# Antibody mutations against Brevundimonas MazF

This site on the mRNA interferase MazF from Brevundimonas posed a problem of mixed charge. Basic and acidic side chains lay among hydrophobic strand residues and proline-bearing loops, so an antibody Fv had to meet both charges while covering the nonpolar surface. All structures and binding outcomes here were computed, and none was measured.

Target: MIAVTKGDYGKVRPAVVVQSDIYADHTSVTVAMMTTTLTELDDIRITIEPDPTNGLRDTSQVLGDRVQTVRRDRIREVIGELSPQQLTAVNRALALFLGFA

Starting Fv: VH: EVQLQESGPSLVKPSQTLSLTCSVTGDSDTSRARSWIRKFPGNKLEYMGYIIASGITYYHPSLKSRISITRDTSKNQYYLQLNSVTTEDTATYYCARYRFDYWGQGTSVTVSS VL: DIVLTQSPATLSVTPGDSVSLSCRASQSIDDELHWYQQKSHESPRLLIKYVSQSHSGIPSRFSGSGSGTDFTLSINSVETEDFGMYFCQQDDWFGGTFGGGTKLEIK

Numbering is sequential along each chain, not by an antibody scheme. Antibody residues are marked VH or VL, and unmarked residues belong to MazF. Each mutant was built on and compared with the working design, the best one up to that point.

## VH p.Ile56Arg

When VH p.Ile56Arg was introduced, the predicted complex was tighter. In CDR-H2, the isoleucine had only grazed Glu77. Arginine formed a salt bridge with it, hydrogen-bonded to the Val78 backbone and packed against Ile79. A long, positive side chain apparently suited a strand offering both an acid and backbone partners. This mutant became the working design.

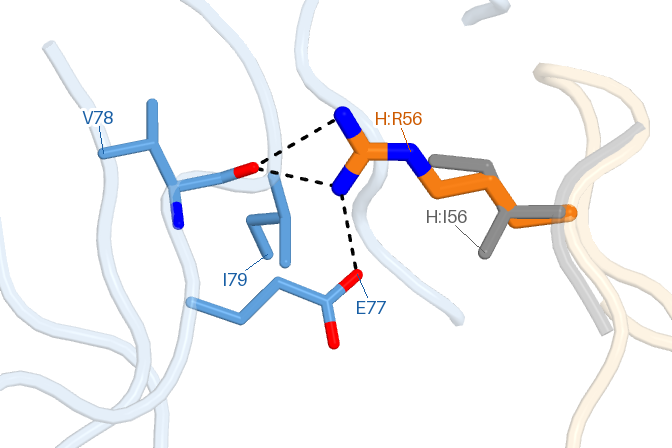
VH p.Ile56Arg beside Glu77, Val78 and Ile79, with the old side chain gray, the new one orange and target residues blue. Each close-up shows one of several predicted models, with close polar atoms joined by dashes; the text counts only contacts that most of the models share.

## VH p.Tyr50Thr and VL p.Tyr50Glu/p.Asp92Glu

The affinity prediction for VH p.Tyr50Thr with VL p.Tyr50Glu/p.Asp92Glu was sharply down. VH Tyr50 had packed on and hydrogen-bonded to Arg57, VL Tyr50 had engaged Thr36 and Thr37, and VL Asp92 had bonded to Val12 and Arg57. The mutant could not be placed reliably on MazF. Removing two aromatic contacts is a plausible cause, but the three mutations were not separated.

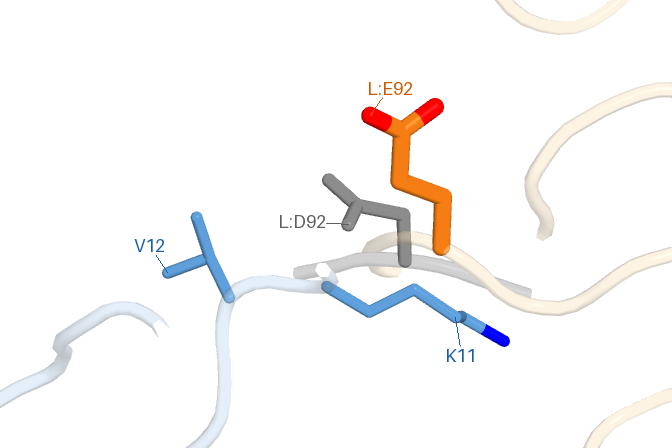
VL p.Asp92Glu near Lys11 and Val12, with the mutant laid onto the earlier design's pose.

## VH p.Ala33Val/p.Arg99Tyr

What VH p.Ala33Val/p.Arg99Tyr did to predicted binding was reduce it. The valine, in CDR-H1, still packed on Arg57 but lacked alanine's backbone hydrogen bond to it. In CDR-H3, tyrosine traded a salt bridge to Asp58 for a hydrogen bond and packing, and dropped the bond to Thr36. VH Arg32 also lost its salt bridge to Asp58, so leaving that acid without a charged partner may have hurt.

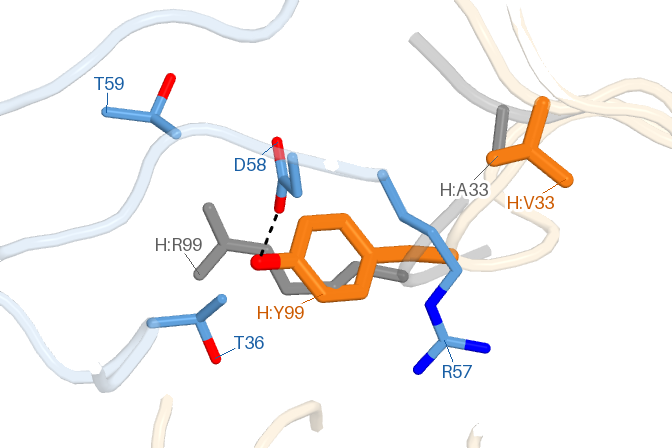
VH p.Ala33Val/p.Arg99Tyr with Thr36, Arg57, Asp58 and Thr59.

## VH p.Ser31Val and VL p.Asp31Ser

With VH p.Ser31Val and VL p.Asp31Ser in place, the modelled complex was weaker. Valine packed on Pro50 and Asp51 but had no hydroxyl to keep serine's bond to the Pro50 backbone. In CDR-L1, the shorter serine lost aspartate's hydrogen bond to Thr37. Either polar loss could have outweighed the added packing.

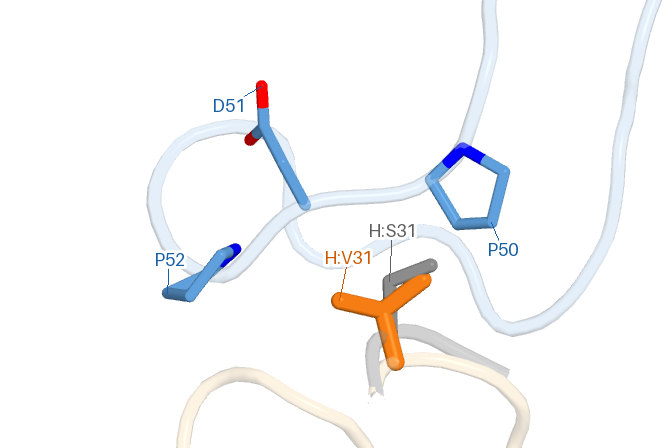
VH p.Ser31Val beside Pro50, Asp51 and Pro52.

## VL p.Phe94Leu

For VL p.Phe94Leu, predicted affinity went down. The CDR-L3 phenylalanine had spanned Val4, Val12 and Arg76, whereas leucine reached only Val12. Small gains elsewhere did not compensate, suggesting that this patch of strands needed the breadth of a ring as well as hydrophobicity.

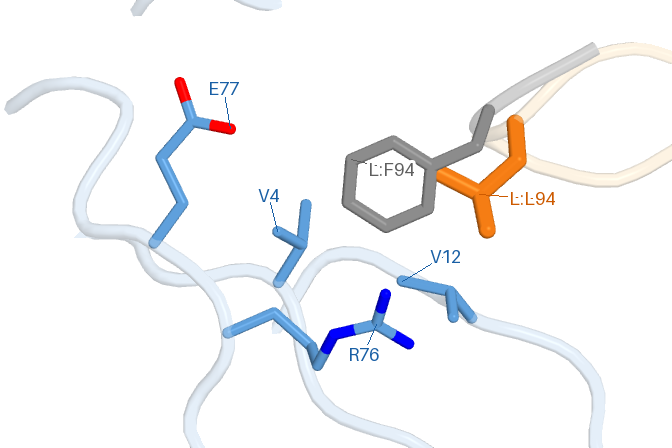
VL p.Phe94Leu with Val4, Val12, Arg76 and Glu77.

## VH p.Tyr58Phe/p.Arg99Pro

The effect of VH p.Tyr58Phe/p.Arg99Pro was to reduce computed binding. Without the tyrosine hydroxyl, this CDR-H2 position lost its hydrogen bond to Glu77 and hardly met it. Proline gave up arginine's links to Asp58 and Thr36. Contacts to two acids went at once, so the cost could not be assigned to either.

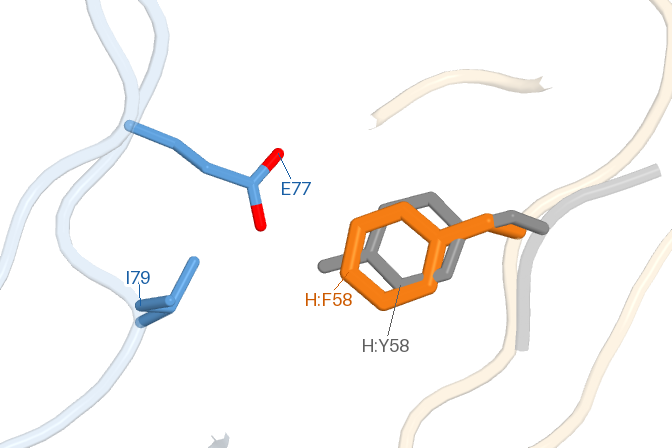
VH p.Tyr58Phe near Glu77 and Ile79.

## VH p.Ser31Gly/p.Ile52Val/p.Tyr98Ile

When VH p.Ser31Gly/p.Ile52Val/p.Tyr98Ile was introduced, the complex was predicted to be tighter. Glycine gave up the Pro50 hydrogen bond, and valine kept Arg57 but released Gly55. In CDR-H3, isoleucine retained tyrosine's packing on Arg57 and Asp58 without its hydrogen bond. Elsewhere, VL Trp93 gained packing on Leu56.

The mutated positions lost contacts overall, so these do not explain the gain, though smaller side chains may have let the target loop settle better. All three mutations entered the working design.

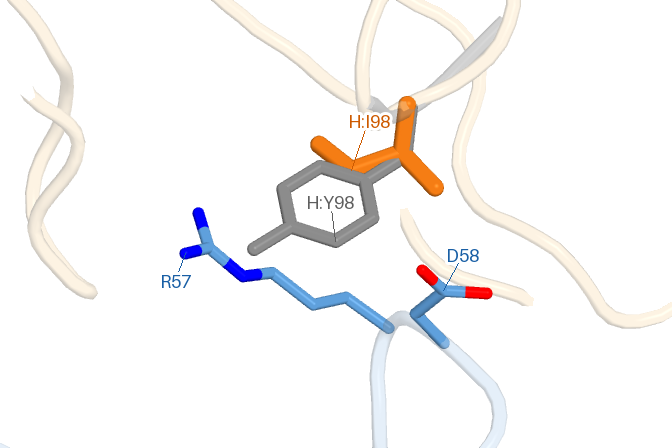
VH p.Tyr98Ile beside Arg57 and Asp58.

## VH p.Ala53Gly/p.Arg99Gly and VL p.Trp93Pro

Predicted affinity fell steeply for VH p.Ala53Gly/p.Arg99Gly with VL p.Trp93Pro, and no dependable binding pose emerged. VH Ala53 had packed on Asp51 and Pro52, and VH Arg99 had engaged Thr36 and Asp58. VL Trp93 had covered Val4, Val12, Pro14, Leu56, Arg57 and Ile79. Proline could hardly fill that largely hydrophobic space, making it the likeliest cause, although it was not tested alone.

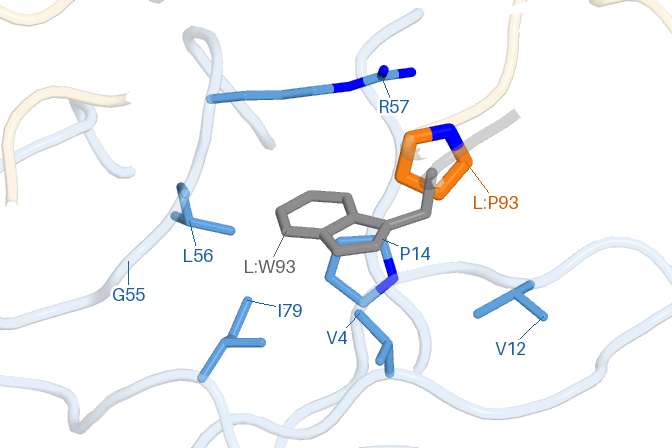
VL p.Trp93Pro among Val4, Val12, Pro14, Gly55, Leu56, Arg57 and Ile79, with the mutant laid onto the earlier design's pose.

## VH p.Arg32Lys and VL p.Phe94Tyr

What VH p.Arg32Lys with VL p.Phe94Tyr did to modelled binding was improve it. Lysine preserved the CDR-H1 salt bridge to Asp58 and added packing there. Tyrosine kept the ring against Val12 and Arg76 and extended to Glu77, a polar neighbour suited to its hydroxyl. Each retained the old chemistry while adding a contact. Their shares of the gain were unresolved, and both joined the working design.

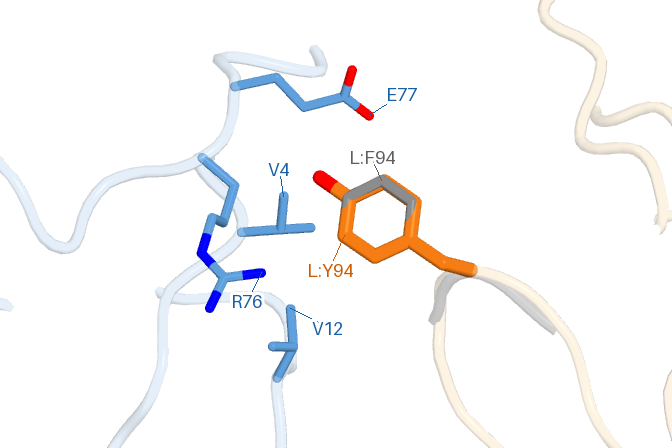
VL p.Phe94Tyr with Val4, Val12, Arg76 and Glu77.

## VH p.Ala33Gly/p.Ser54Thr/p.Arg99Gly

Once VH p.Ala33Gly/p.Ser54Thr/p.Arg99Gly was introduced, the computed complex was weaker. VH Gly33 kept the backbone bond to Arg57 but lost alanine's packing, and VH Thr54 packed on Pro52 as serine had. VH Gly99 gave up Thr36 and the Asp58 salt bridge, while also removing a positive charge close to Arg57. These mixed changes singled out no one mutation.

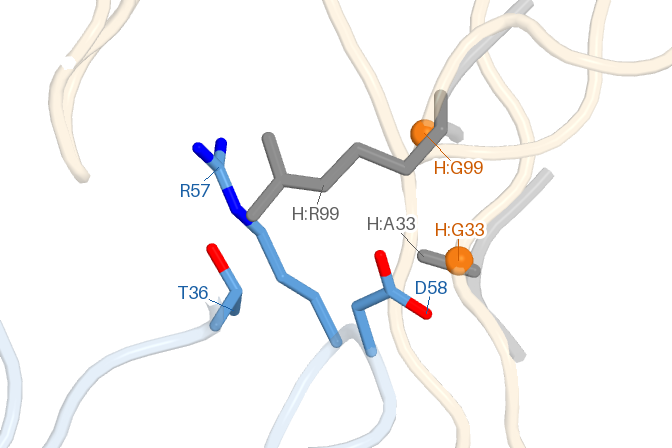
VH p.Ala33Gly/p.Arg99Gly near Thr36, Arg57 and Asp58.

## VH p.Gly31Phe/p.Ile98Lys and VL p.Asp91Gln

The affinity call for VH p.Gly31Phe/p.Ile98Lys with VL p.Asp91Gln was a large predicted drop. Phenylalanine added packing along Pro50, Asp51 and Pro52. Lysine gained a salt bridge to Asp58 but put positive charge beside Arg57, just as the CDR-L3 glutamine removed aspartate's salt bridge to that arginine. The worsened charge balance around Arg57 probably outweighed the new contacts.

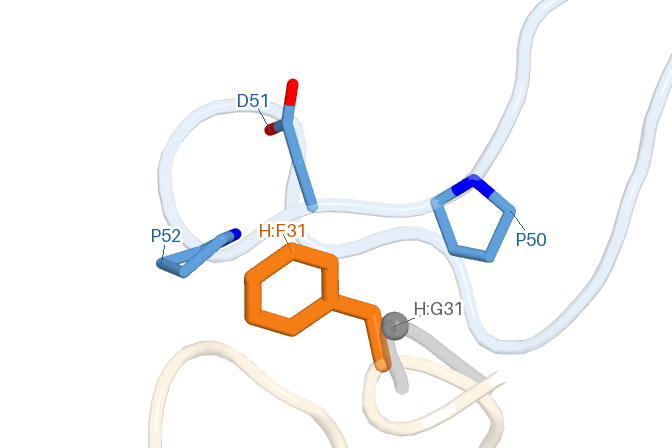
VH p.Gly31Phe beside Pro50, Asp51 and Pro52.

## VH p.Tyr58His

Relative to the working design, VH p.Tyr58His reduced predicted binding. Histidine can donate hydrogen bonds, but it is shorter than tyrosine and only brushed Glu77. VL Trp93 also lost Leu56, and VL Tyr94 lost Arg76, hinting that VH Tyr58 helped to seat CDR-L3.

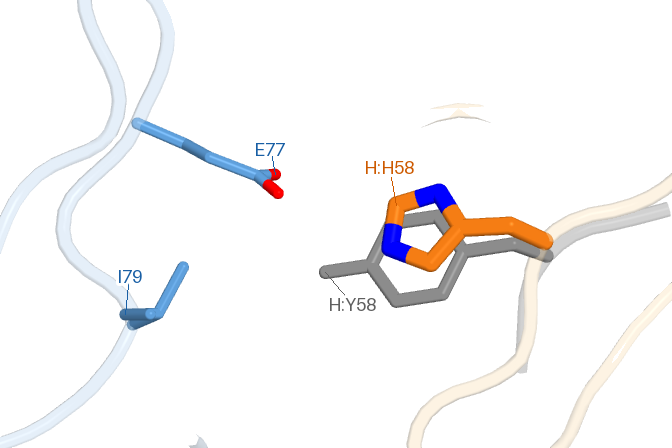
VH p.Tyr58His near Glu77 and Ile79.

## VL p.Asp92Pro/p.Tyr94Trp

When VL p.Asp92Pro/p.Tyr94Trp was introduced, the predicted complex was much weaker. Proline kept the backbone bond to Arg57, and tryptophan added Val4 to tyrosine's contacts. However, VH Arg56 lost its bond to Val78, VH Tyr58 its bond to Glu77, and VL Asp30 its salt bridge to Arg13. A stiffer or bulkier CDR-L3 may have displaced these polar contacts.

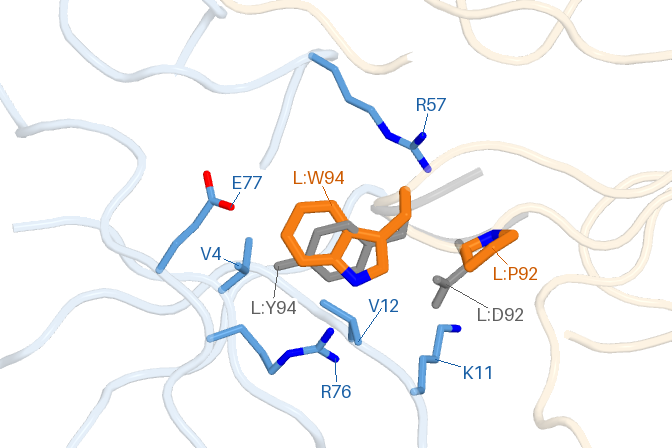
VL p.Asp92Pro/p.Tyr94Trp with Val4, Lys11, Val12, Arg57, Arg76 and Glu77.

## VL p.Ser54Leu

For VL p.Ser54Leu, computed affinity stayed about level. Neither side chain at this CDR-L2 position made lasting contact with MazF, so the extra hydrophobic surface presumably had nothing to cover. The mutation was not kept.

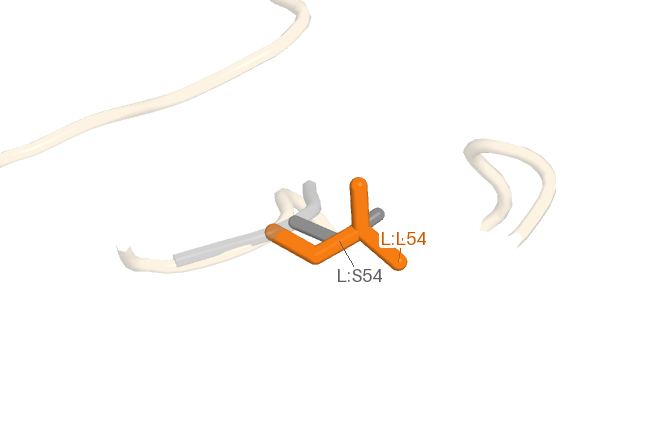
VL p.Ser54Leu, with no target residue close enough to be drawn.

## VH p.Ala33Gly/p.Arg99Gly and VL p.Ile29Val

What VH p.Ala33Gly/p.Arg99Gly with VL p.Ile29Val did to predicted binding was essentially nothing, and the working design stayed. The glycines again shed packing on Arg57 and the links to Thr36 and Asp58, while VH Tyr50 regained its hydrogen bond to Arg57. The CDR-L1 valine lightly touched Lys11, which lost its salt bridge to VL Asp30.

The same glycines had fared worse alongside VH p.Ser54Thr, so that threonine may have been costly, or this valine may have compensated. Either way, VH Arg99 appeared dispensable in this setting.

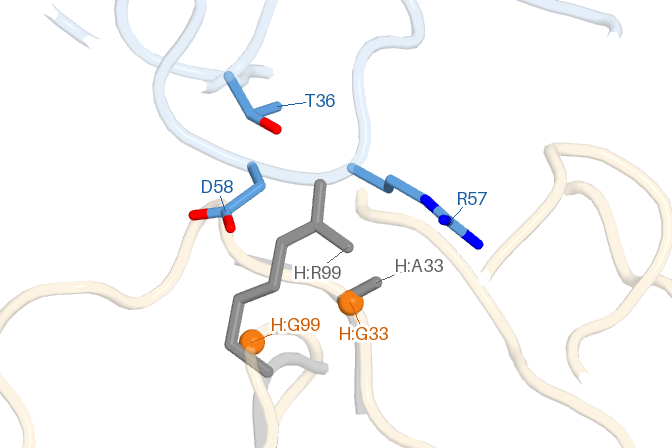
VH p.Ala33Gly/p.Arg99Gly with Thr36, Arg57 and Asp58.

## VH p.Tyr58Arg and VL p.Glu32Trp

With VH p.Tyr58Arg and VL p.Glu32Trp introduced, the modelled complex was far weaker. Arginine replaced the hydrogen bond to Glu77 with a salt bridge. Tryptophan abandoned glutamate's bond to Thr36 and packed on Lys11 and Arg13, while VL Asp30 lost its Lys11 salt bridge. Swapping an acid for bulk beside basic residues may have hurt, as may CDR-L3's loss of Leu56 and Arg76.

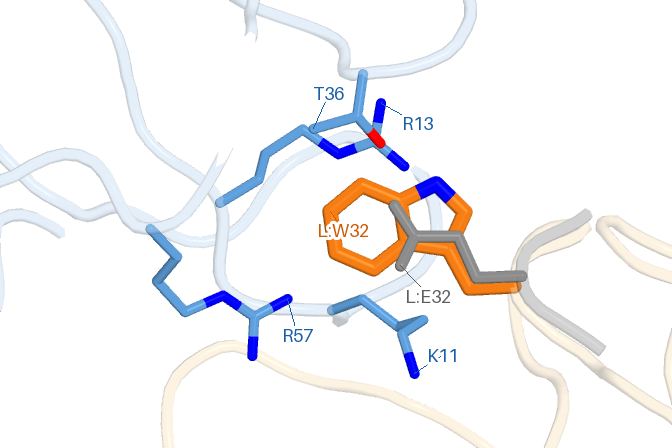
VL p.Glu32Trp with Lys11, Arg13, Thr36 and Arg57.

## VH p.Tyr58Lys

For VH p.Tyr58Lys, the affinity prediction was down. Lysine formed a salt bridge with Glu77, yet CDR-L3 again lost its packing on Leu56 and Arg76. With VH Arg56 already pairing with that acid, a second cation perhaps added little. Every replacement tried here fitted a need for tyrosine's ring and hydroxyl together.

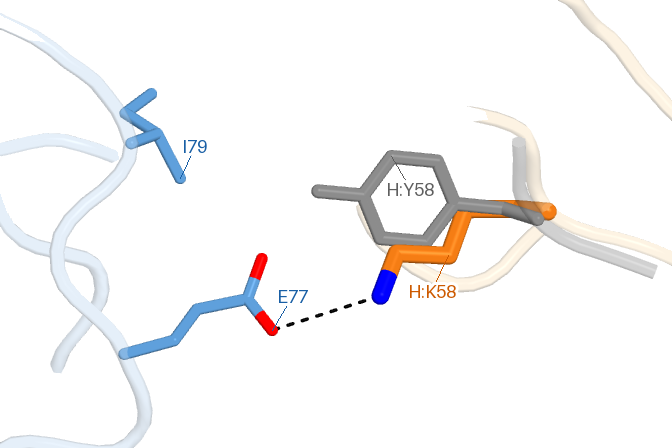
VH p.Tyr58Lys near Glu77 and Ile79.

## The resulting design and what MazF favored

The best design carried VH p.Ser31Gly/p.Arg32Lys/p.Ile52Val/p.Ile56Arg/p.Tyr98Ile and VL p.Phe94Tyr. It was predicted to bind far better than the starting Fv, with a confidently modelled interface.

Final Fv: VH: EVQLQESGPSLVKPSQTLSLTCSVTGDSDTGKARSWIRKFPGNKLEYMGYIVASGRTYYHPSLKSRISITRDTSKNQYYLQLNSVTTEDTATYYCARIRFDYWGQGTSVTVSS VL: DIVLTQSPATLSVTPGDSVSLSCRASQSIDDELHWYQQKSHESPRLLIKYVSQSHSGIPSRFSGSGSGTDFTLSINSVETEDFGMYFCQQDDWYGGTFGGGTKLEIK

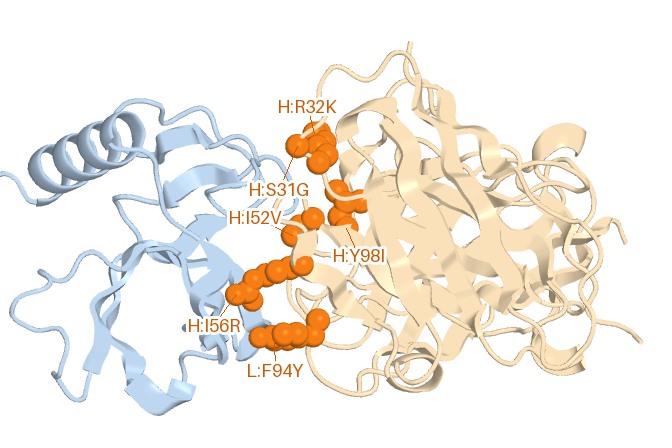
The whole final complex, with MazF pale blue, the Fv pale orange and side chains that differ from the start as orange spheres.

The predictions favored aromatic cover over the strands around Val12, with tryptophan at VL 93 and a single ring at VL 94, tyrosine in the best design. At Glu77 they favored arginine at VH 56 beside tyrosine at VH 58, both supported by single mutations.

The remaining preferences rested on combined mutations and modelled contacts. Arg57 was best surrounded by VL Asp91, VH Tyr50 and modest nonpolar side chains at VH 33, 52 and 98, with glycine nearby at VH 31. VH Lys32 met Asp58, VL Asp30 met Lys11 and Arg13, and VL Asp31, Glu32 and Tyr50 hydrogen-bonded to the Thr36–Thr37 loop.

The predictions argued against further positive charge near Arg57, removing acids that faced the basic residues, prolines in CDR-L3, and extra bulk that came at the expense of established polar contacts.